# Mutating a minibinder against L-dopachrome isomerase

The starting design is an 81-residue helical minibinder: GGYTQEEMDELRELALLAMTEDYPDATPQDAKDFLKSASEEELAELMALLRKARRNPGKRRYYIRRLRRTIRRLYREKRNQ

Its target is L-dopachrome isomerase from Alphaproteobacteria: MPFLLIKTNIPLDKTMRETVLNQASTVIARTTGKPEKFIMVNVCSGEDLLFGAKSAPAVYMEMKSVGLSQGLVPVLSKALTEMIESRLQVPGNRIYIEFSSVPGHMWGYNGTTF

The binder's first helix lies across target M1, K34, F38 and F114. Its second meets the target's C-terminal loop, its third reaches target G67 and S69, and its fourth sits beside target R30 and T32. All structures and binding effects here are computed, not measured. Each mutant is built on and compared with the best design so far, called the working design.

## E10I

Q: Binder E10, in helix 1, forms a salt bridge with target K34 and touches target G67. Would E10I hurt binding?

A: Yes, it is predicted to hurt. The mutant cannot be placed reliably, so its contacts are unknown. Isoleucine may be a poor substitute for an acid beside a lysine.

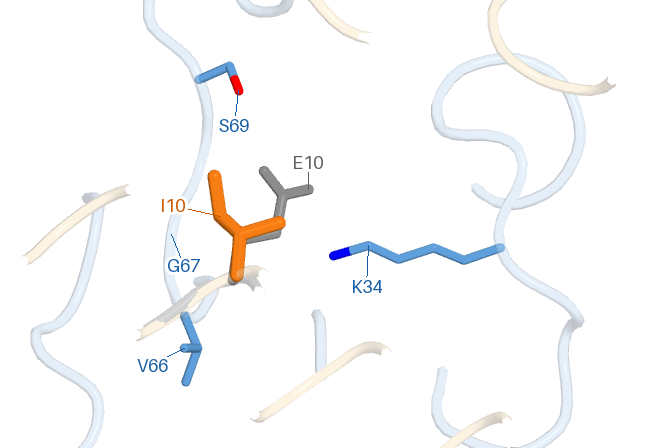
E10I, with the old side chain gray, the new one orange, and target K34 and G67 blue. Each close-up shows one of several predicted models, with close polar atoms joined by dashes; a bond that most other predictions lack is treated as absent in the text.

## R60D

Q: Binder R60, in helix 4, hydrogen-bonds to the target's T32 backbone and touches its L72, near its positively charged K34. Is R60D tolerated without loss of affinity?

A: No, predicted affinity is lost. Aspartate only grazes target T31, T32 and L72. Arginine's reach and hydrogen bond probably outweigh the repulsion.

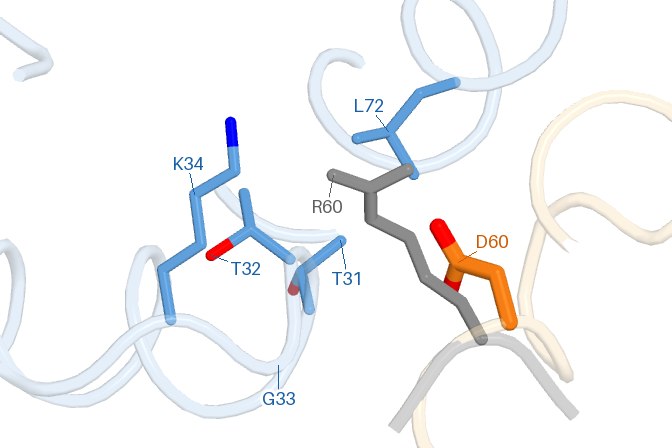
R60D beside target T32, K34 and L72.

## E13W

Q: Binder E13, in helix 1, bonds to the target's M1 backbone, pairs with its K34 and touches its V66 and F114. Up, down or flat: binding after E13W?

A: Down, by prediction. Tryptophan meets target M1, K34, F38 and F114, but loses the hydrogen bond and salt bridge. Its bulk may also shift the binder, since binder R54 loses its hydrogen bonds.

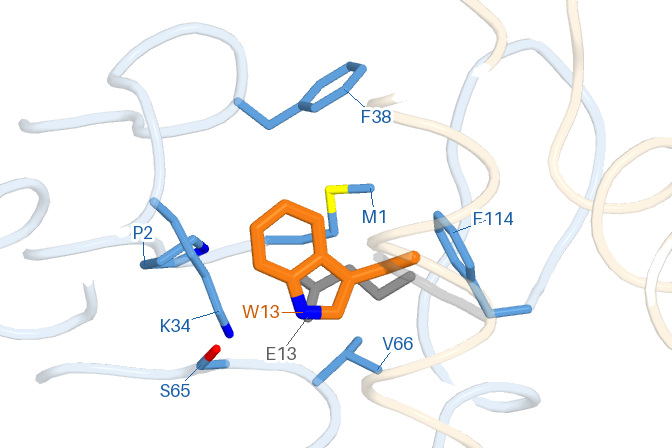
E13W among target M1, K34, F38 and F114.

## L16V

Q: Binder L16, in helix 1, rests against target M1, Y109 and F114. Would L16V hurt how the binder sticks?

A: No, no real effect is expected. Valine reaches the same residues, so a somewhat smaller hydrophobic group seems sufficient. The working design keeps leucine.

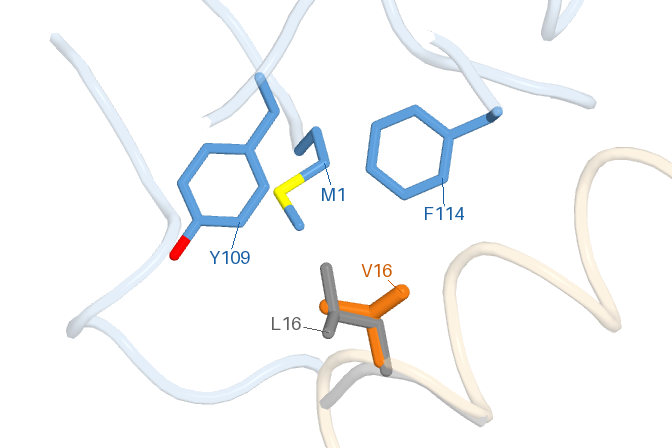
L16V beside target M1, Y109 and F114.

## L17M

Q: Binder L17, in helix 1, contacts target K34, P35 and F38. Is L17M tolerated?

A: Yes, and predicted affinity even improves. Methionine keeps those contacts and adds target M1, probably because its flexible, unbranched chain extends farther into this largely nonpolar patch. L17M enters the working design.

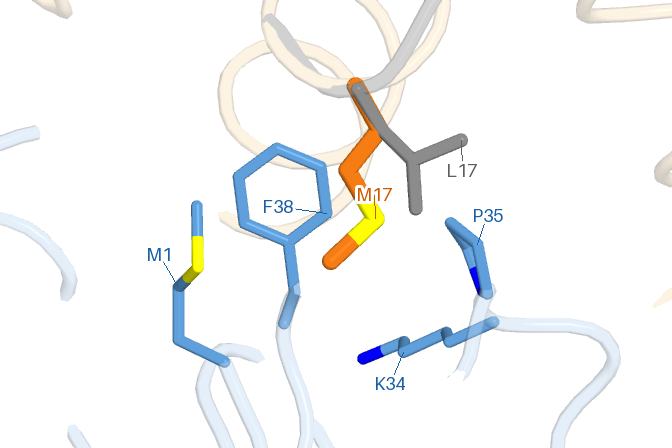
L17M among target M1, K34, P35 and F38.

## M17F/T20V/P57L

Q: Binder M17 touches target M1, K34, P35 and F38. Binder T20, a turn along, touches target F38, and binder P57, in a loop, meets target V75. Does M17F/T20V/P57L send binding up, down or nowhere?

A: Down, as modelled. Phenylalanine and valine retain their predecessors' partners, while leucine only brushes target G71, L72 and V75. Binder E10 loses its salt bridge and binder R54 its hydrogen bond. No single mutation can be blamed.

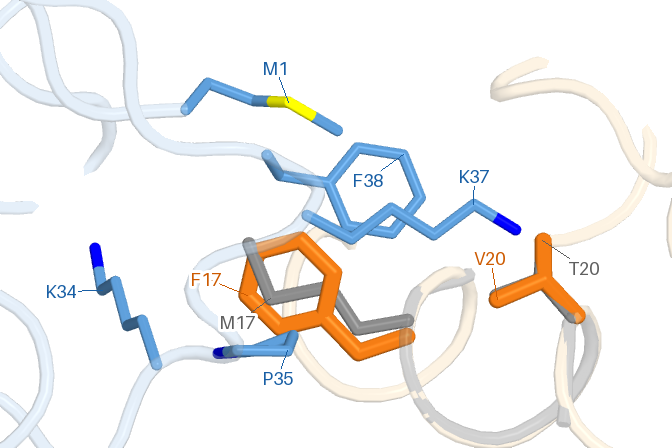
M17F/T20V near target M1, P35 and F38.

## R61H

Q: Binder R61, in helix 4, leans on target R30. Would R61H hurt binding?

A: Yes, it is predicted to. Histidine keeps the contact and even adds a hydrogen bond to the target's R30 backbone, so the contacts do not explain the loss.

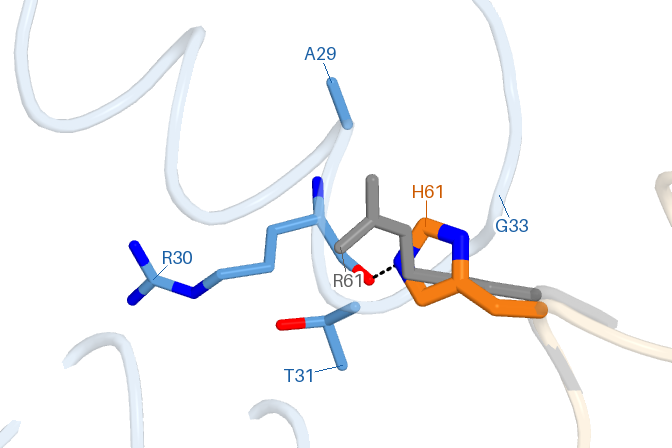
R61H beside target R30 and G33.

## R54L

Q: Binder R54, in helix 3, hydrogen-bonds to the target's G67 backbone and lies against its S69. Is R54L tolerated without loss of affinity?

A: No, predicted affinity falls sharply. Leucine scarcely reaches target S69, and its side chain cannot hydrogen-bond. Binder E6 and P57 also lose their links to target S101 and V75, suggesting that arginine helps seat the wider interface.

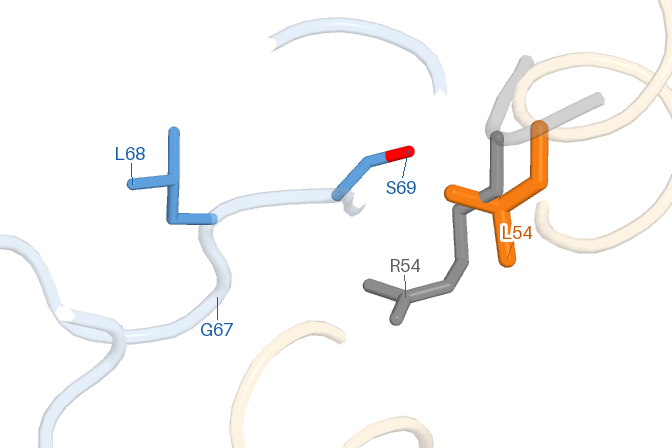
R54L beside target G67, L68 and S69.

## R54Y

Q: Binder R54 still engages target G67 and S69. Up, down or flat: binding after R54Y?

A: Down, in the prediction. Tyrosine rests on target S69 without bonding to target G67, and binder E6 and D9 lose contacts. Its hydroxyl apparently cannot stand in for arginine's hydrogen-bond donors.

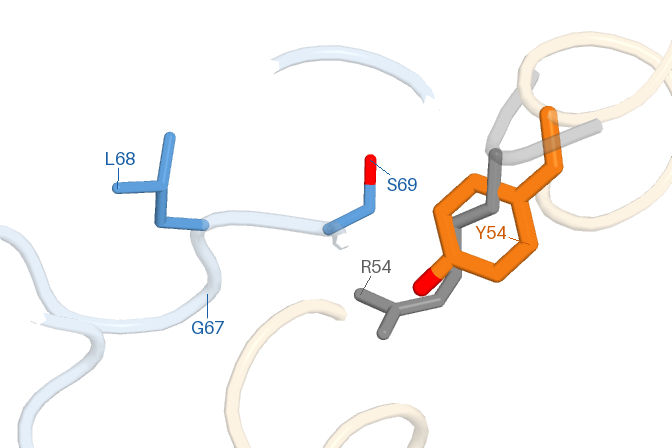
R54Y beside target G67, L68 and S69.

## T20D

Q: Binder T20, in helix 1, sits against target F38. Would T20D hurt binding?

A: No, it is actually predicted to help. Aspartate stays against target F38 and forms a salt bridge with target K37. Pairing with this lysine at the edge of the nonpolar patch likely explains the gain. T20D joins L17M in the working design.

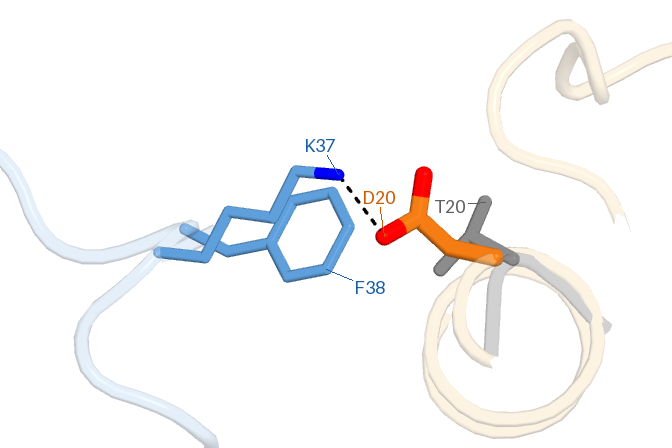
T20D beside target K37 and F38.

## L14F

Q: Binder L14, in helix 1, touches target K34. Is L14F tolerated?

A: Yes, with predicted affinity about unchanged. Phenylalanine meets the same lysine, and its larger surface seems to add little. The working design keeps leucine.

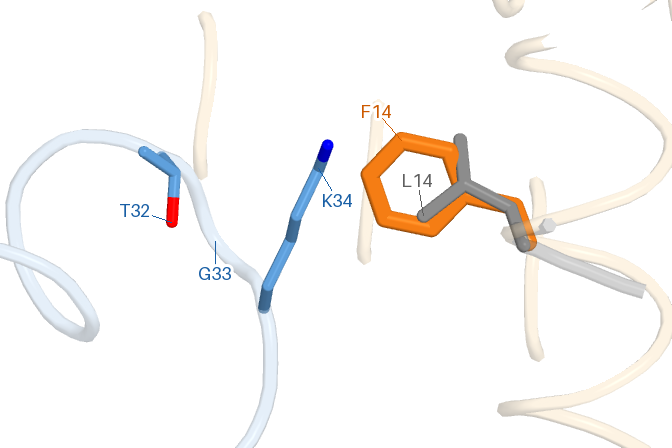
L14F near target T32, G33 and K34.

## D9N/L16A/D25V

Q: Binder D9, in helix 1, touches target P103 and bonds to the target's G104 backbone. Binder L16 contacts target M1, Y109 and F114, while binder loop residue D25 skims target N110. Is binding up, down or flat after D9N/L16A/D25V?

A: Far down, as computed. Asparagine and valine preserve the old contacts, but alanine retains only a glancing touch on target F114. Lost hydrophobic packing is the likeliest cause, though L16A is not tested alone.

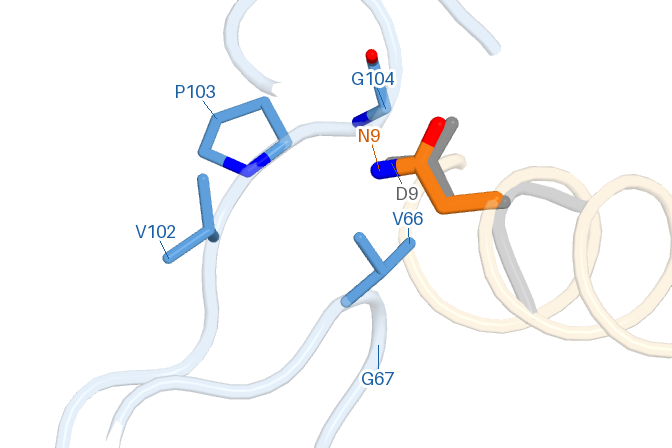
D9N beside target P103 and G104.

## R12K/E13T/L14F

Q: In helix 1, binder R12 touches target F114, binder E13 engages target M1, K34, V66 and F114, and binder L14 meets target K34. Would R12K/E13T/L14F hurt binding?

A: No, little effect is predicted. Lysine and phenylalanine keep the old partners. Threonine loses the backbone bond but still fits against target M1, V66 and F114, and hydrogen-bonds to target K34. That lysine loses its salt bridges to binder positions 10 and 13, perhaps offset by new contacts from binder T27 and Q29. None of these mutations is kept.

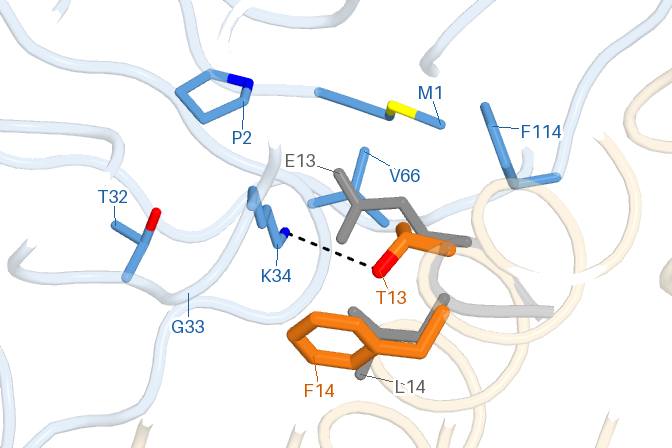
E13T/L14F among target M1, K34, V66 and F114.

## D25G/K36A/R68F

Q: Binder D25 skims target N110, binder K36 in helix 2 has no lasting target contact, and binder R68 in helix 4 lies on target P35. Is D25G/K36A/R68F tolerated?

A: Yes, and modelled affinity improves. Glycine still skims target N110, alanine stays uninvolved, and phenylalanine rests on target P35. Aromatic rings often pack well against proline, which may help here, but the gain belongs to the set. All three enter the working design.

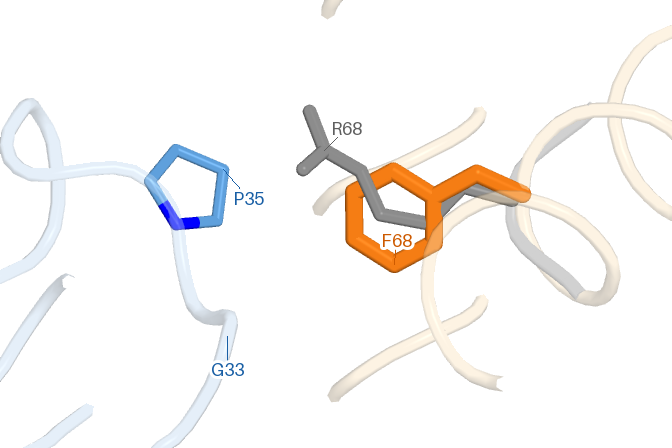
R68F beside target G33 and P35.

## E13Y

Q: Binder E13 retains its bond to the target's M1 backbone and its salt bridge with target K34. Up, down or flat: binding after E13Y?

A: Steeply down, by prediction. Tyrosine keeps the backbone bond and adds target P2, but forfeits the salt bridge, while binder M17 loses target M1. Since tryptophan also does poorly and threonine is tolerated in combination, crowding may matter more than charge alone.

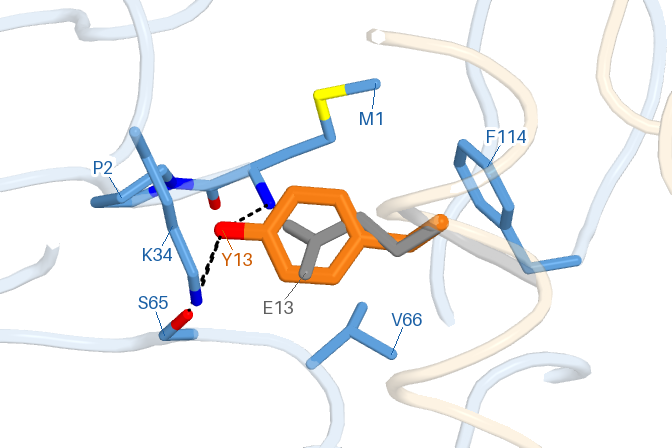
E13Y among target M1, P2, K34 and F114.

## R54G

Q: Binder R54 reaches from helix 3 to target G67 and S69. Would R54G hurt how the binder sticks?

A: Yes, weaker binding is expected. Glycine makes no lasting target contact, and binder E10 loses its salt bridge. The missing bond to target G67 is a plausible cause shared by every replacement here.

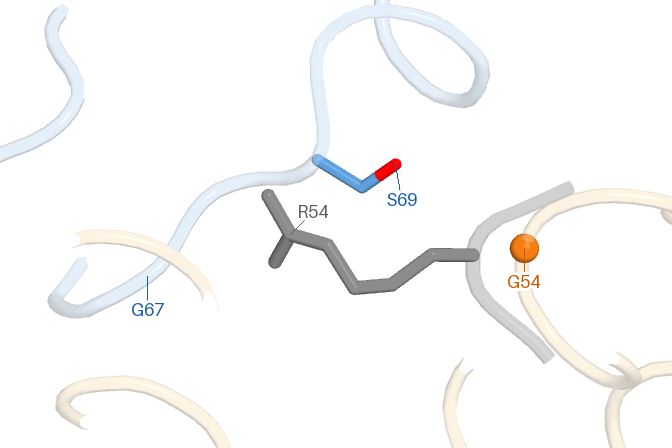
R54G beside target G67 and S69.

## M17Y

Q: Binder M17 nestles among target M1, K34, P35 and F38. Is M17Y tolerated without loss of affinity?

A: No, computed affinity drops. Tyrosine keeps those partners and adds a bond to the target's M1 backbone, so contacts alone give no explanation. A rigid ring may fit less comfortably than methionine, consistent with the earlier mutant containing M17F.

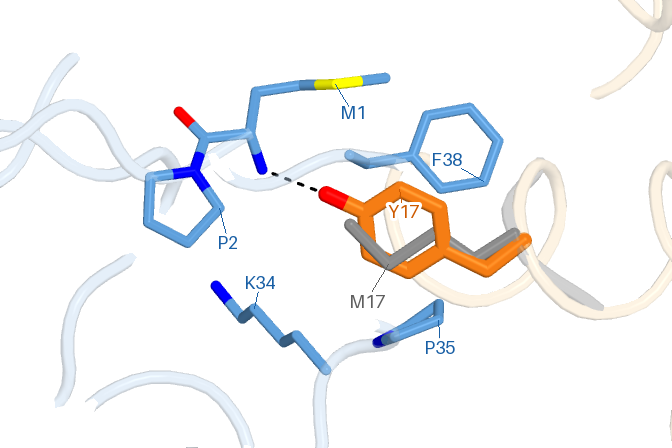
M17Y among target M1, K34, P35 and F38.

## E6D/R60M/R61N

Q: Binder E6, in helix 1, hydrogen-bonds to target S101. Binder R60 engages target T32 and L72, and binder R61 touches target R30. Is binding up, down or flat after E6D/R60M/R61N?

A: Down, as predicted. Aspartate keeps its bond and adds target G67. Methionine touches target T32 and L72 without the backbone bond, and asparagine trades target R30 for target G33. Losing the arginines may be responsible, as their single mutants suggest, but the effects are not separated.

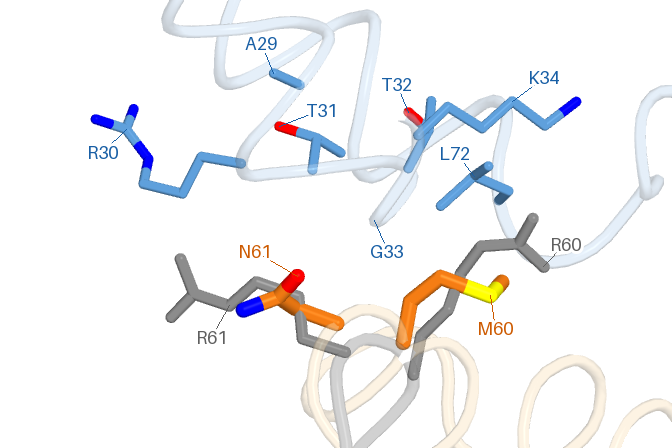
R60M/R61N near target R30, T32, G33 and L72.

## L17M/T20D/D25G/K36A/R68F

The best design carries these five mutations. It is predicted to bind far better than the start, with a confidently modelled interface.

Its sequence is: GGYTQEEMDELRELALMAMDEDYPGATPQDAKDFLASASEEELAELMALLRKARRNPGKRRYYIRRLFRTIRRLYREKRNQ

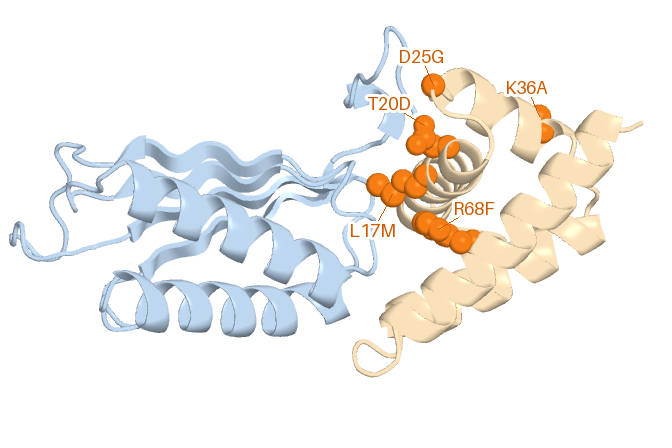
The final complex, with the target pale blue, the binder pale orange and the mutated side chains as orange spheres.

The predictions favor a first helix that covers target M1, F38, Y109 and F114 with moderately sized hydrophobic groups: flexible methionine at binder position 17, and leucine or valine at 16. They favor acids alongside, with binder E10 and E13 facing target K34 and binder D20 facing target K37, although threonine at 13 is tolerated in combination.

Beyond that helix, they favor arginine at binder positions 54 and 60, where it reaches the target's backbone, and at 61. Binder F68 against target P35 is supported only together with D25G/K36A.

The changes they disfavor are aromatic rings at binder positions 13 and 17, isoleucine at 10, probably alanine at 16, and every tested replacement of those three arginines. An added hydrogen bond does not by itself ensure better predicted binding.